# Side-chain choices for a minibinder against DinB

This site on damage-inducible protein DinB poses a mixed chemical problem. Aromatic and methionine side chains lie alongside histidines, basic residues and exposed loop backbone, so a binder has to cover greasy surface while accommodating polar neighbors. All structures and binding outcomes here are predictions from modelled target-binder complexes, not measurements.

Target sequence: MIAEQLLQDFDAEISNTRRTLERVPEGKNDWKCHDKSMEMGRLAMHCATLPFFGSYIILDDSMDMAQPKRPRIVLEFTTREAALKQLDEATKACREALASASDETLSAPWKFSFGDQLIANLPRSTTFRLMFFNHMIHHTAQLGVYLRLNDIPVPALYGPSADEQWSPR

Starting binder sequence: GFELTEEEEKAALDFIKENLSPGDMGPFMDVAALVYAYGGADNEDDTMSDEQRQEILDLAESQDSEVVLDFAKAVASYYDRKANQ

Backbone model:
């Protein structure tokens, strides 16, 4: 089952993102490591809201960015509590969608477009990995670097960090 | 409804004519997230400010991907026209 394979890592990876978000400082929204890099608040909220796109990929027949069906995502970081609430809401929606998805649905092409212009028409499972799952992991790693550069303890995710012993589960 | 111009369609077609590589998908999604943050379904005016459009273009330029930049230009042009309608 495709959904079962994706779910094997889902809870662990969301937990990694959550534990990283729990350490993002309030009041440093505009901090960035380089002029070409994303601000910390934006990066944190991007991580927190990405699972909404995971749910849309499964639940919606298509996505046309010129005629969106879903509300705007929130990219302004205010408090850690607000960011974690967004992640928890997005995770719940995405997990429920994934857990109920058939192999037929996940194997079917998913149209991603801007008006009449096709951007991608890949299987839902491939799009889910590229646009959401792998992308969230990538940005969580970047956020961990931001924590280190700001002298904030980095959580142990795939093994111990300099600040924390690693415990699987 | 409000439609793409010939220039906007051409830019989007040039983007699609090239196979979107796996290496472009991540940068593309960074830009797409901004587009959806400003242009979601609950955006009642269906517009973006000059500052928001410039932010999308700047992010796309930082990605060093011609494909992602062409997409961002098409989006910015589309919303600029809507703002002046």

The binder has 85 residues and four helices. Helix 2 reaches the target's helical surface, while helices 1 and 4 meet the strands around target Phe114 and Ile119. Each variant carries replacements in the binder and is compared with the template, the best design so far.

1. Leu4Val shortens a loop residue that rests against target Phe114. The modelled interface is essentially unchanged, and the template stays. Val4 makes no lasting contact, which suggests that the leucine contributes little.

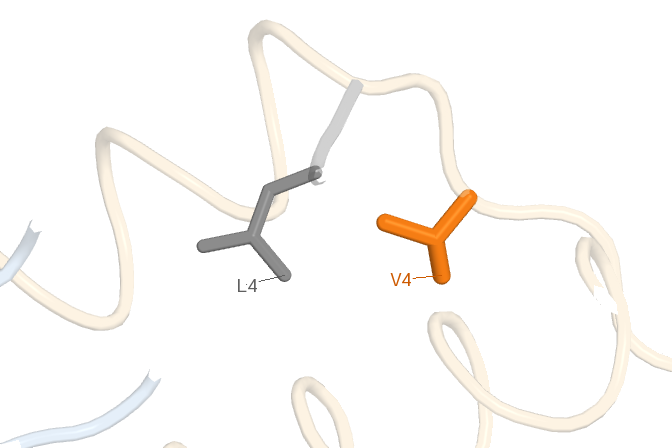
Leu4Val with the old binder laid onto the new pose, the old side chain gray and the new one orange; target residues, blue in other close-ups, are too distant to appear. Here and below, any dashes link polar atoms that lie close in one sampled model; the text counts only contacts that most of the models share.

2. Asp30Leu replaces a helix 2 carboxylate hydrogen-bonded to target His46, His135 and His139, while Gly40Asp changes a loop residue grazing target Pro68 and Arg70 through Arg72. The calculation has no clear preference, and neither is kept. The pose shifts, Leu30 lies against target His135 and His139, and binder Ala41 loses its backbone bond to target Arg70. New packing may offset the lost hydrogen bonds.

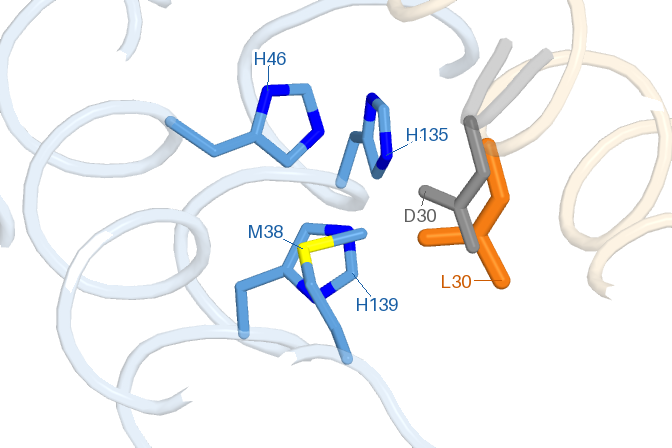
Asp30Leu with target Met38, His46, His135 and His139.

3. Ala74Leu enlarges a helix 4 residue that scarcely reaches target Phe114. The modelled interface improves greatly, and this variant becomes the template. Leu74 packs against the ring, probably filling hydrophobic space that a methyl group leaves open. Binder Lys17 gains a hydrogen bond to target Gln117, and binder Leu20 and Met25 reach target Ala120, although binder Phe71 leaves target Phe114.

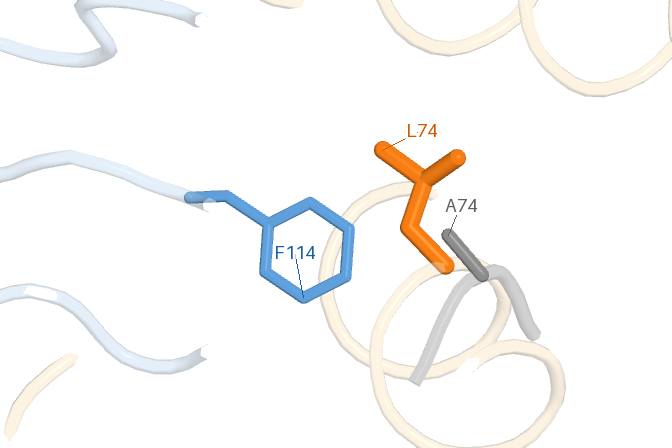
Ala74Leu beside target Phe114.

4. Glu55Asp shortens the helix 3 side chain that forms a salt bridge with target Arg42. The modelled interface holds level, so Glu55 stays. Aspartate makes the same bridge, suggesting that either length serves.

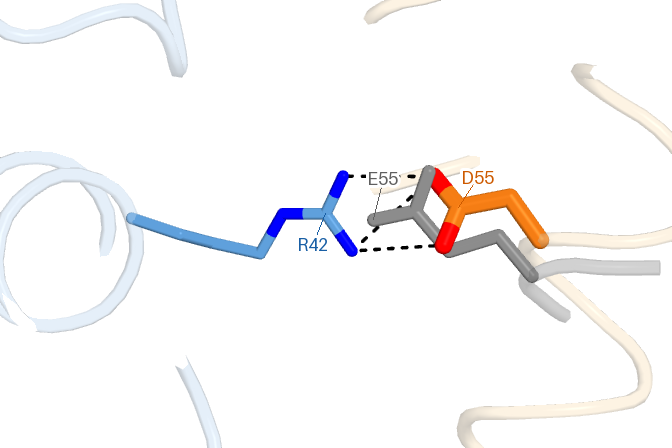
Glu55Asp beside target Arg42.

5. Asp46Gln neutralizes a loop residue with no stable target partner, and Tyr78His changes a helix 4 ring that touches target Ala66 and Phe114 and bonds to the Ala66 backbone. The pair is favored by the calculation and enters the template. His78 preserves those contacts, Gln46 hydrogen-bonds to target Gln67 and the Pro68 backbone, and binder Tyr79 and Lys82 bond to the backbone of target Ala66. Closer engagement of this loop may explain the gain, but neither replacement can be credited alone.

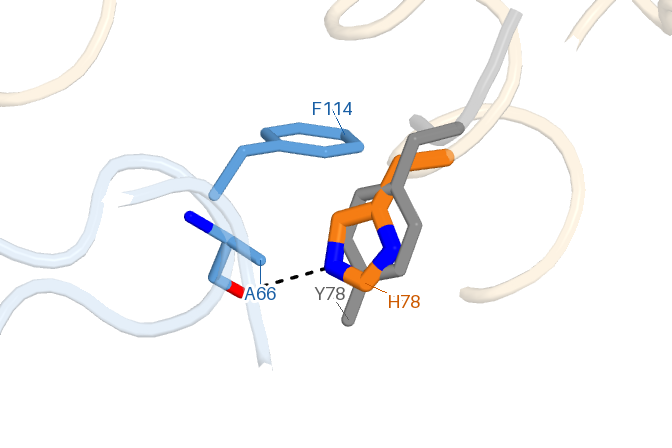
Tyr78His with target Ala66 and Phe114.

6. Met25Phe puts a ring on helix 2 where methionine meets target Ala120, Leu130 and Met131. With little change in the modelled interface, the template stands. Phe25 covers those residues and target Leu122, while binder Leu20 leaves target Ala120. The patch appears to accept either hydrophobic shape.

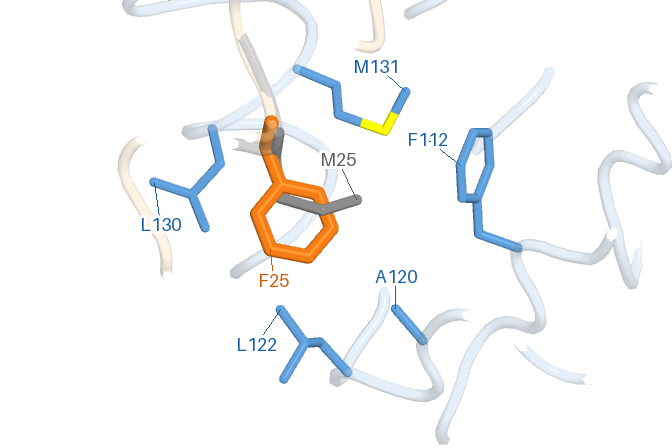
Met25Phe among target Phe112, Ala120, Leu122, Leu130 and Met131.

7. Phe28Leu trims a helix 2 residue lying on target Phe112 and Ile119, and Gly39Ala adds a methyl group where that helix brushes target Pro68. The modelled interface improves, and both are carried forward. Leu28 retains only target Phe112, and Ala39 remains peripheral. Binder Ala33 now meets target Phe53, and binder Phe71 reaches target Phe114 and Ile119. Better seating or alanine's greater helix propensity could contribute, but the effects are not separated.

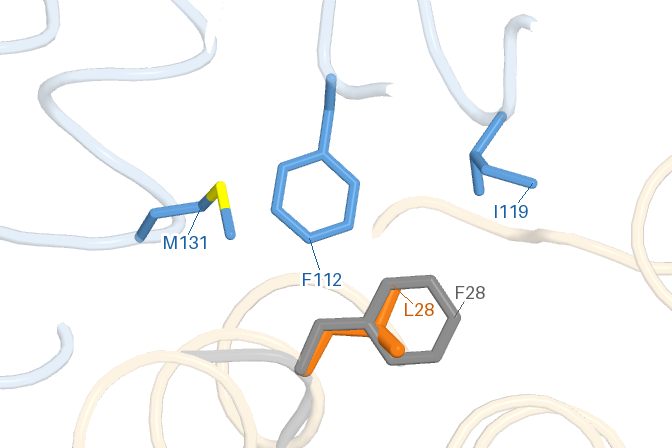
Phe28Leu with target Phe112, Ile119 and Met131.

8. Leu34Val shortens a helix 2 residue grazing target Arg42 and Leu75, while Asn43His changes a loop contact with target Arg72. The variant is neither favored nor disfavored by the calculation and is set aside. Val34 stays marginal and His43 keeps the same partner, which may explain the tie.

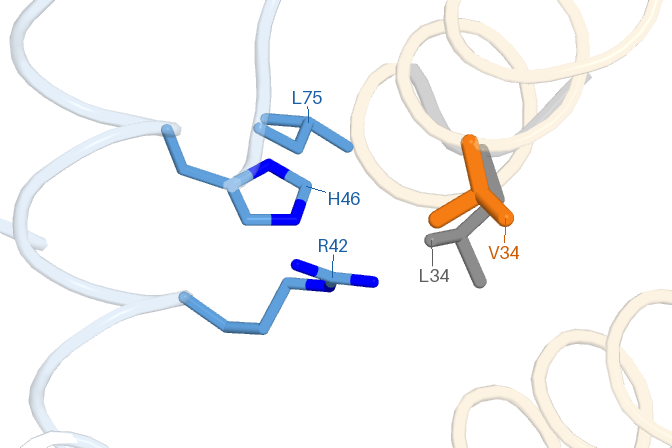
Leu34Val near target Arg42, His46 and Leu75.

9. Ala39Val enlarges a residue just within reach of target Pro68 and Arg72, and Glu55Asp again shortens the partner of target Arg42. The modelled interface is comparable, leaving the template in place. Val39 settles against target Pro68 and the salt bridge persists. Valine's poorer fit to a helix may cancel the added packing.

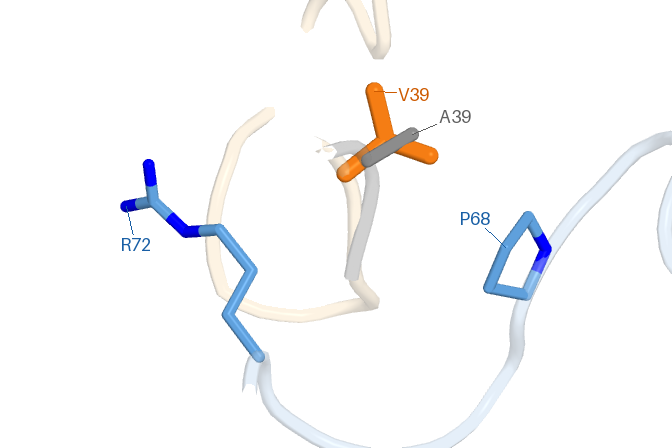
Ala39Val with target Pro68 and Arg72.

10. Lys17His replaces a helix 1 residue hydrogen-bonded to target Gln117, and Met29Ala cuts back a helix 2 side chain touching target Leu50, Phe53, Met131 and His135. The calculation finds little difference, and neither is adopted. His17 bonds to the backbone of target Leu118, while Ala29 retains only target Met131. Binder Ala32 and Tyr36 gain target Phe53 and Ile73, respectively, perhaps compensating.

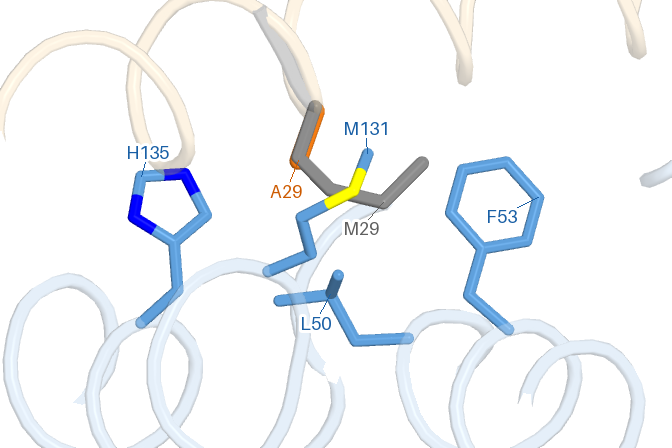
Met29Ala with target Leu50, Phe53, Met131 and His135.

11. Leu20Pro alters a loop residue resting on target Ile119 and Ala120, while Met29Ala again removes the methionine spanning target Leu50, Phe53, Met131 and His135. The modelled interface deteriorates, and the template is retained. Pro20 has no lasting contact, and Ala29 touches only target Met131. Since Ala29 is tolerated in variant 10, lost packing or backbone restriction at position 20 is a plausible cause, though the combination may be responsible.

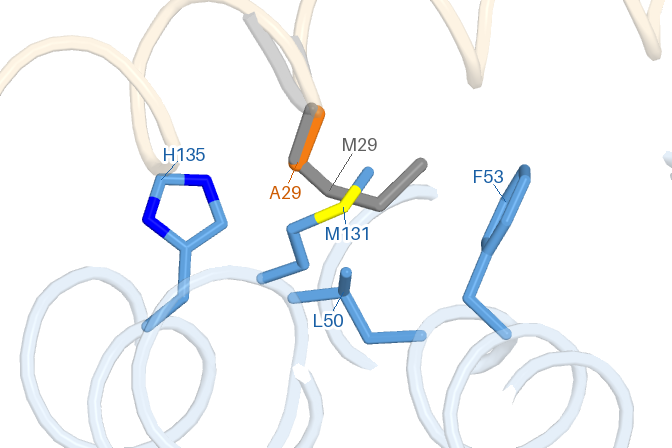
Met29Ala in this variant, beside target Leu50, Phe53, Met131 and His135.

12. Phe71Glu introduces charge on helix 4 where a ring contacts target Met65, Phe112, Phe114 and Ile119. The modelled interface fares about the same, and Phe71 stays. Glu71 still lies against target Met65 and Ile119 and hydrogen-bonds to target Gln117, which binder Lys17 releases. That polar partner may make the charge tolerable.

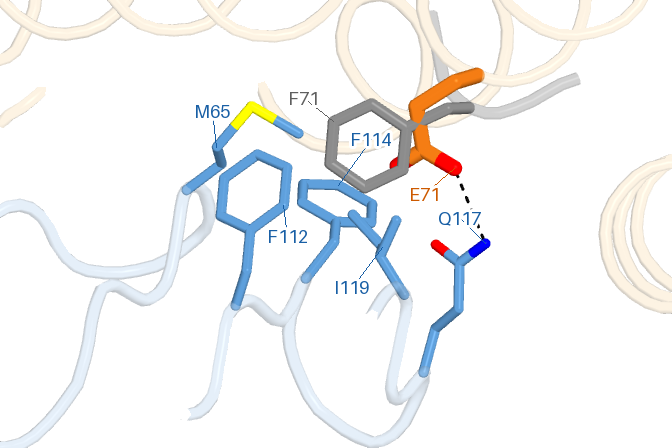
Phe71Glu among target Met65, Phe112, Phe114, Gln117 and Ile119.

13. Tyr36Leu removes a helix 2 ring touching target Phe53, Tyr56, Met63, Pro68 and Arg70, and Gln46Met removes an amide bonded to the backbone of target Pro68. Neither variant nor template is clearly favored by the calculation, so the template continues. Leu36 meets target Phe53, Arg70, Pro71 and Ile73, while Met46 lies along target Gln67 and Pro68. Alternative packing seems to cover the losses.

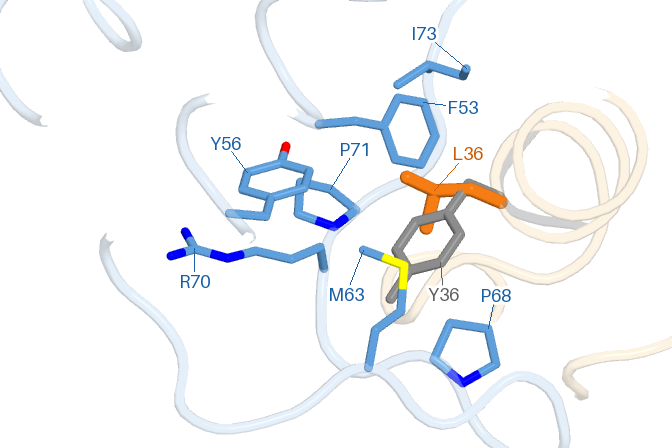
Tyr36Leu with target Phe53, Tyr56, Met63, Pro68, Arg70, Pro71 and Ile73.

14. Leu13Phe enlarges a helix 1 contact with target Gln117, and Leu59Val shortens a helix 3 residue skimming target Met38. The modelled interface shows no net change, and both are dropped. Phe13 adds target Phe114 and Ile119, but Val59 has no steady partner and binder Leu28 loses target Phe112, possibly an even trade.

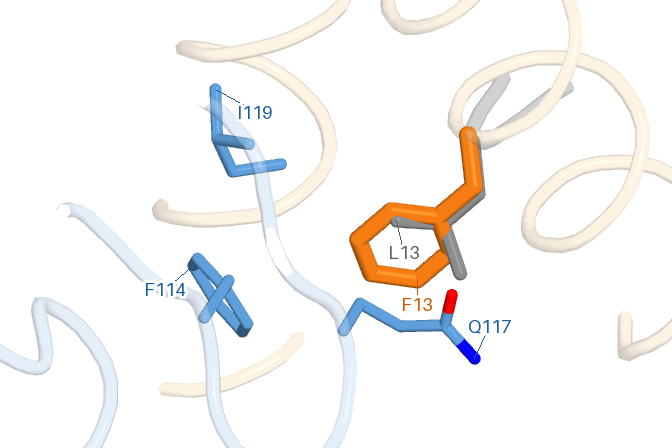
Leu13Phe with target Phe114, Gln117 and Ile119.

15. Lys17His again changes the partner of target Gln117, while Met29Asn puts an amide where methionine meets target Leu50, Phe53, Met131 and His135. The calculation is indifferent, and the template holds. His17 makes only glancing contact, and Asn29 keeps target Met131 and His135. Methionine's full reach appears dispensable in this pairing.

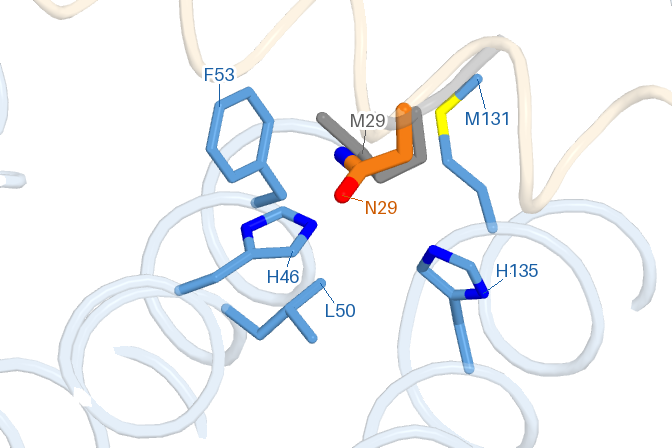
Met29Asn among target His46, Leu50, Phe53, Met131 and His135.

16. Leu34Gln places a polar group at a position lightly touching target Arg42 and Leu75. The modelled interface neither improves nor deteriorates appreciably, so Leu34 remains. Gln34 rests against target Arg42, a contact that seems to add little at this edge.

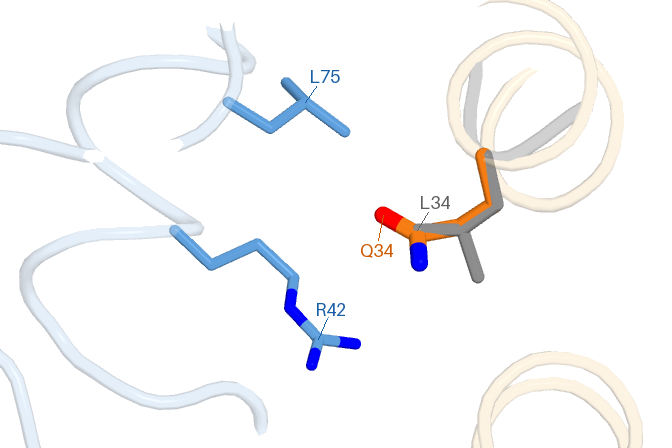
Leu34Gln near target Arg42 and Leu75.

17. Lys17Arg changes the basic group bonded to target Gln117, and Tyr36Met replaces the ring against target Phe53, Tyr56, Met63, Pro68 and Arg70. The calculation rates the pair level with the template, which stays. Arg17 keeps its bond and adds one to the backbone of target Leu118. Met36 exchanges target Tyr56 and Met63 for Met65 and Ile73, suggesting that this surface accommodates several hydrophobic shapes.

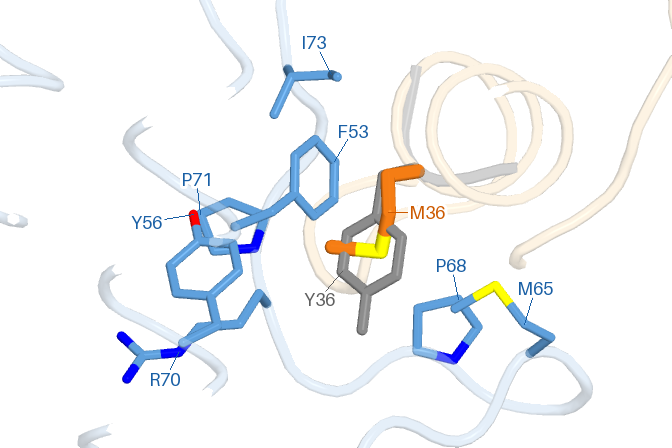
Tyr36Met with target Phe53, Tyr56, Met65, Pro68, Arg70, Pro71 and Ile73.

18. Met29Val puts a branched residue against target Leu50, Phe53, Met131 and His135. Alongside it, Tyr79Ile replaces a helix 4 tyrosine that touches target Ala66 and bonds to the backbone of target Met65 and Ala66. The variant is disfavored by the calculation and discarded. Val29 keeps methionine's partners, whereas Ile79 has none, and binder Phe71 leaves target Phe114. Losing the tyrosine's bonds is a plausible cause, although a cost from valine cannot be excluded.

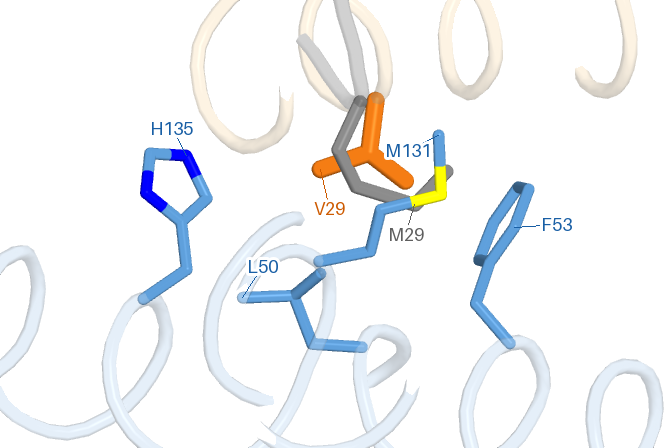
Met29Val with target Leu50, Phe53, Met131 and His135.

The best design overall is variant 7, carrying Phe28Leu, Gly39Ala, Asp46Gln, Ala74Leu and Tyr78His. It is strongly favored by the calculation over the start, and its interface is confidently predicted.

Final binder sequence: GFELTEEEEKAALDFIKENLSPGDMGPLMDVAALVYAYAGADNEDQTMSDEQRQEILDLAESQDSEVVLDFAKLVASHYDRKANQ

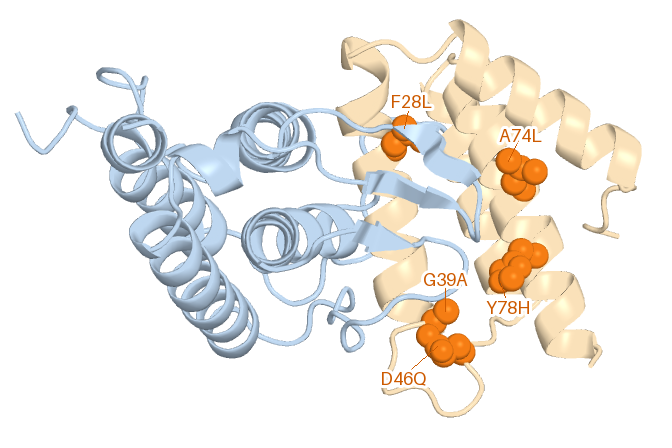
The final complex, with the target pale blue, the binder pale orange and side chains that differ from the start as orange spheres.

The predictions most clearly favor a substantial hydrophobic side chain against target Phe114, supplied by leucine at binder position 74. They also favor engaging the target loop from Met65 to Pro68, whose backbone bonds to binder Gln46, His78 and Tyr79, although methionine at 46 is tolerated in a paired replacement. Leucine at binder position 28 and alanine at 39 are favored together.

The rest of the modelled interface is more permissive. Binder positions 25 and 36 carry broad packing and accept aromatic or nonaromatic hydrophobic residues, while either acidic residue at 55 pairs with target Arg42. Binder Met29, Asp30 and Phe71 look well connected, yet each can be replaced without clear loss in at least one variant, so contacts alone are a poor guide to importance. The predictions argue against leaving alanine at binder position 74. Less conclusively, since both changes accompany a replacement of Met29, they argue against proline at 20 and isoleucine at 79, and favor keeping the packing of Leu20 and the hydrogen bonds from Tyr79 to the target backbone.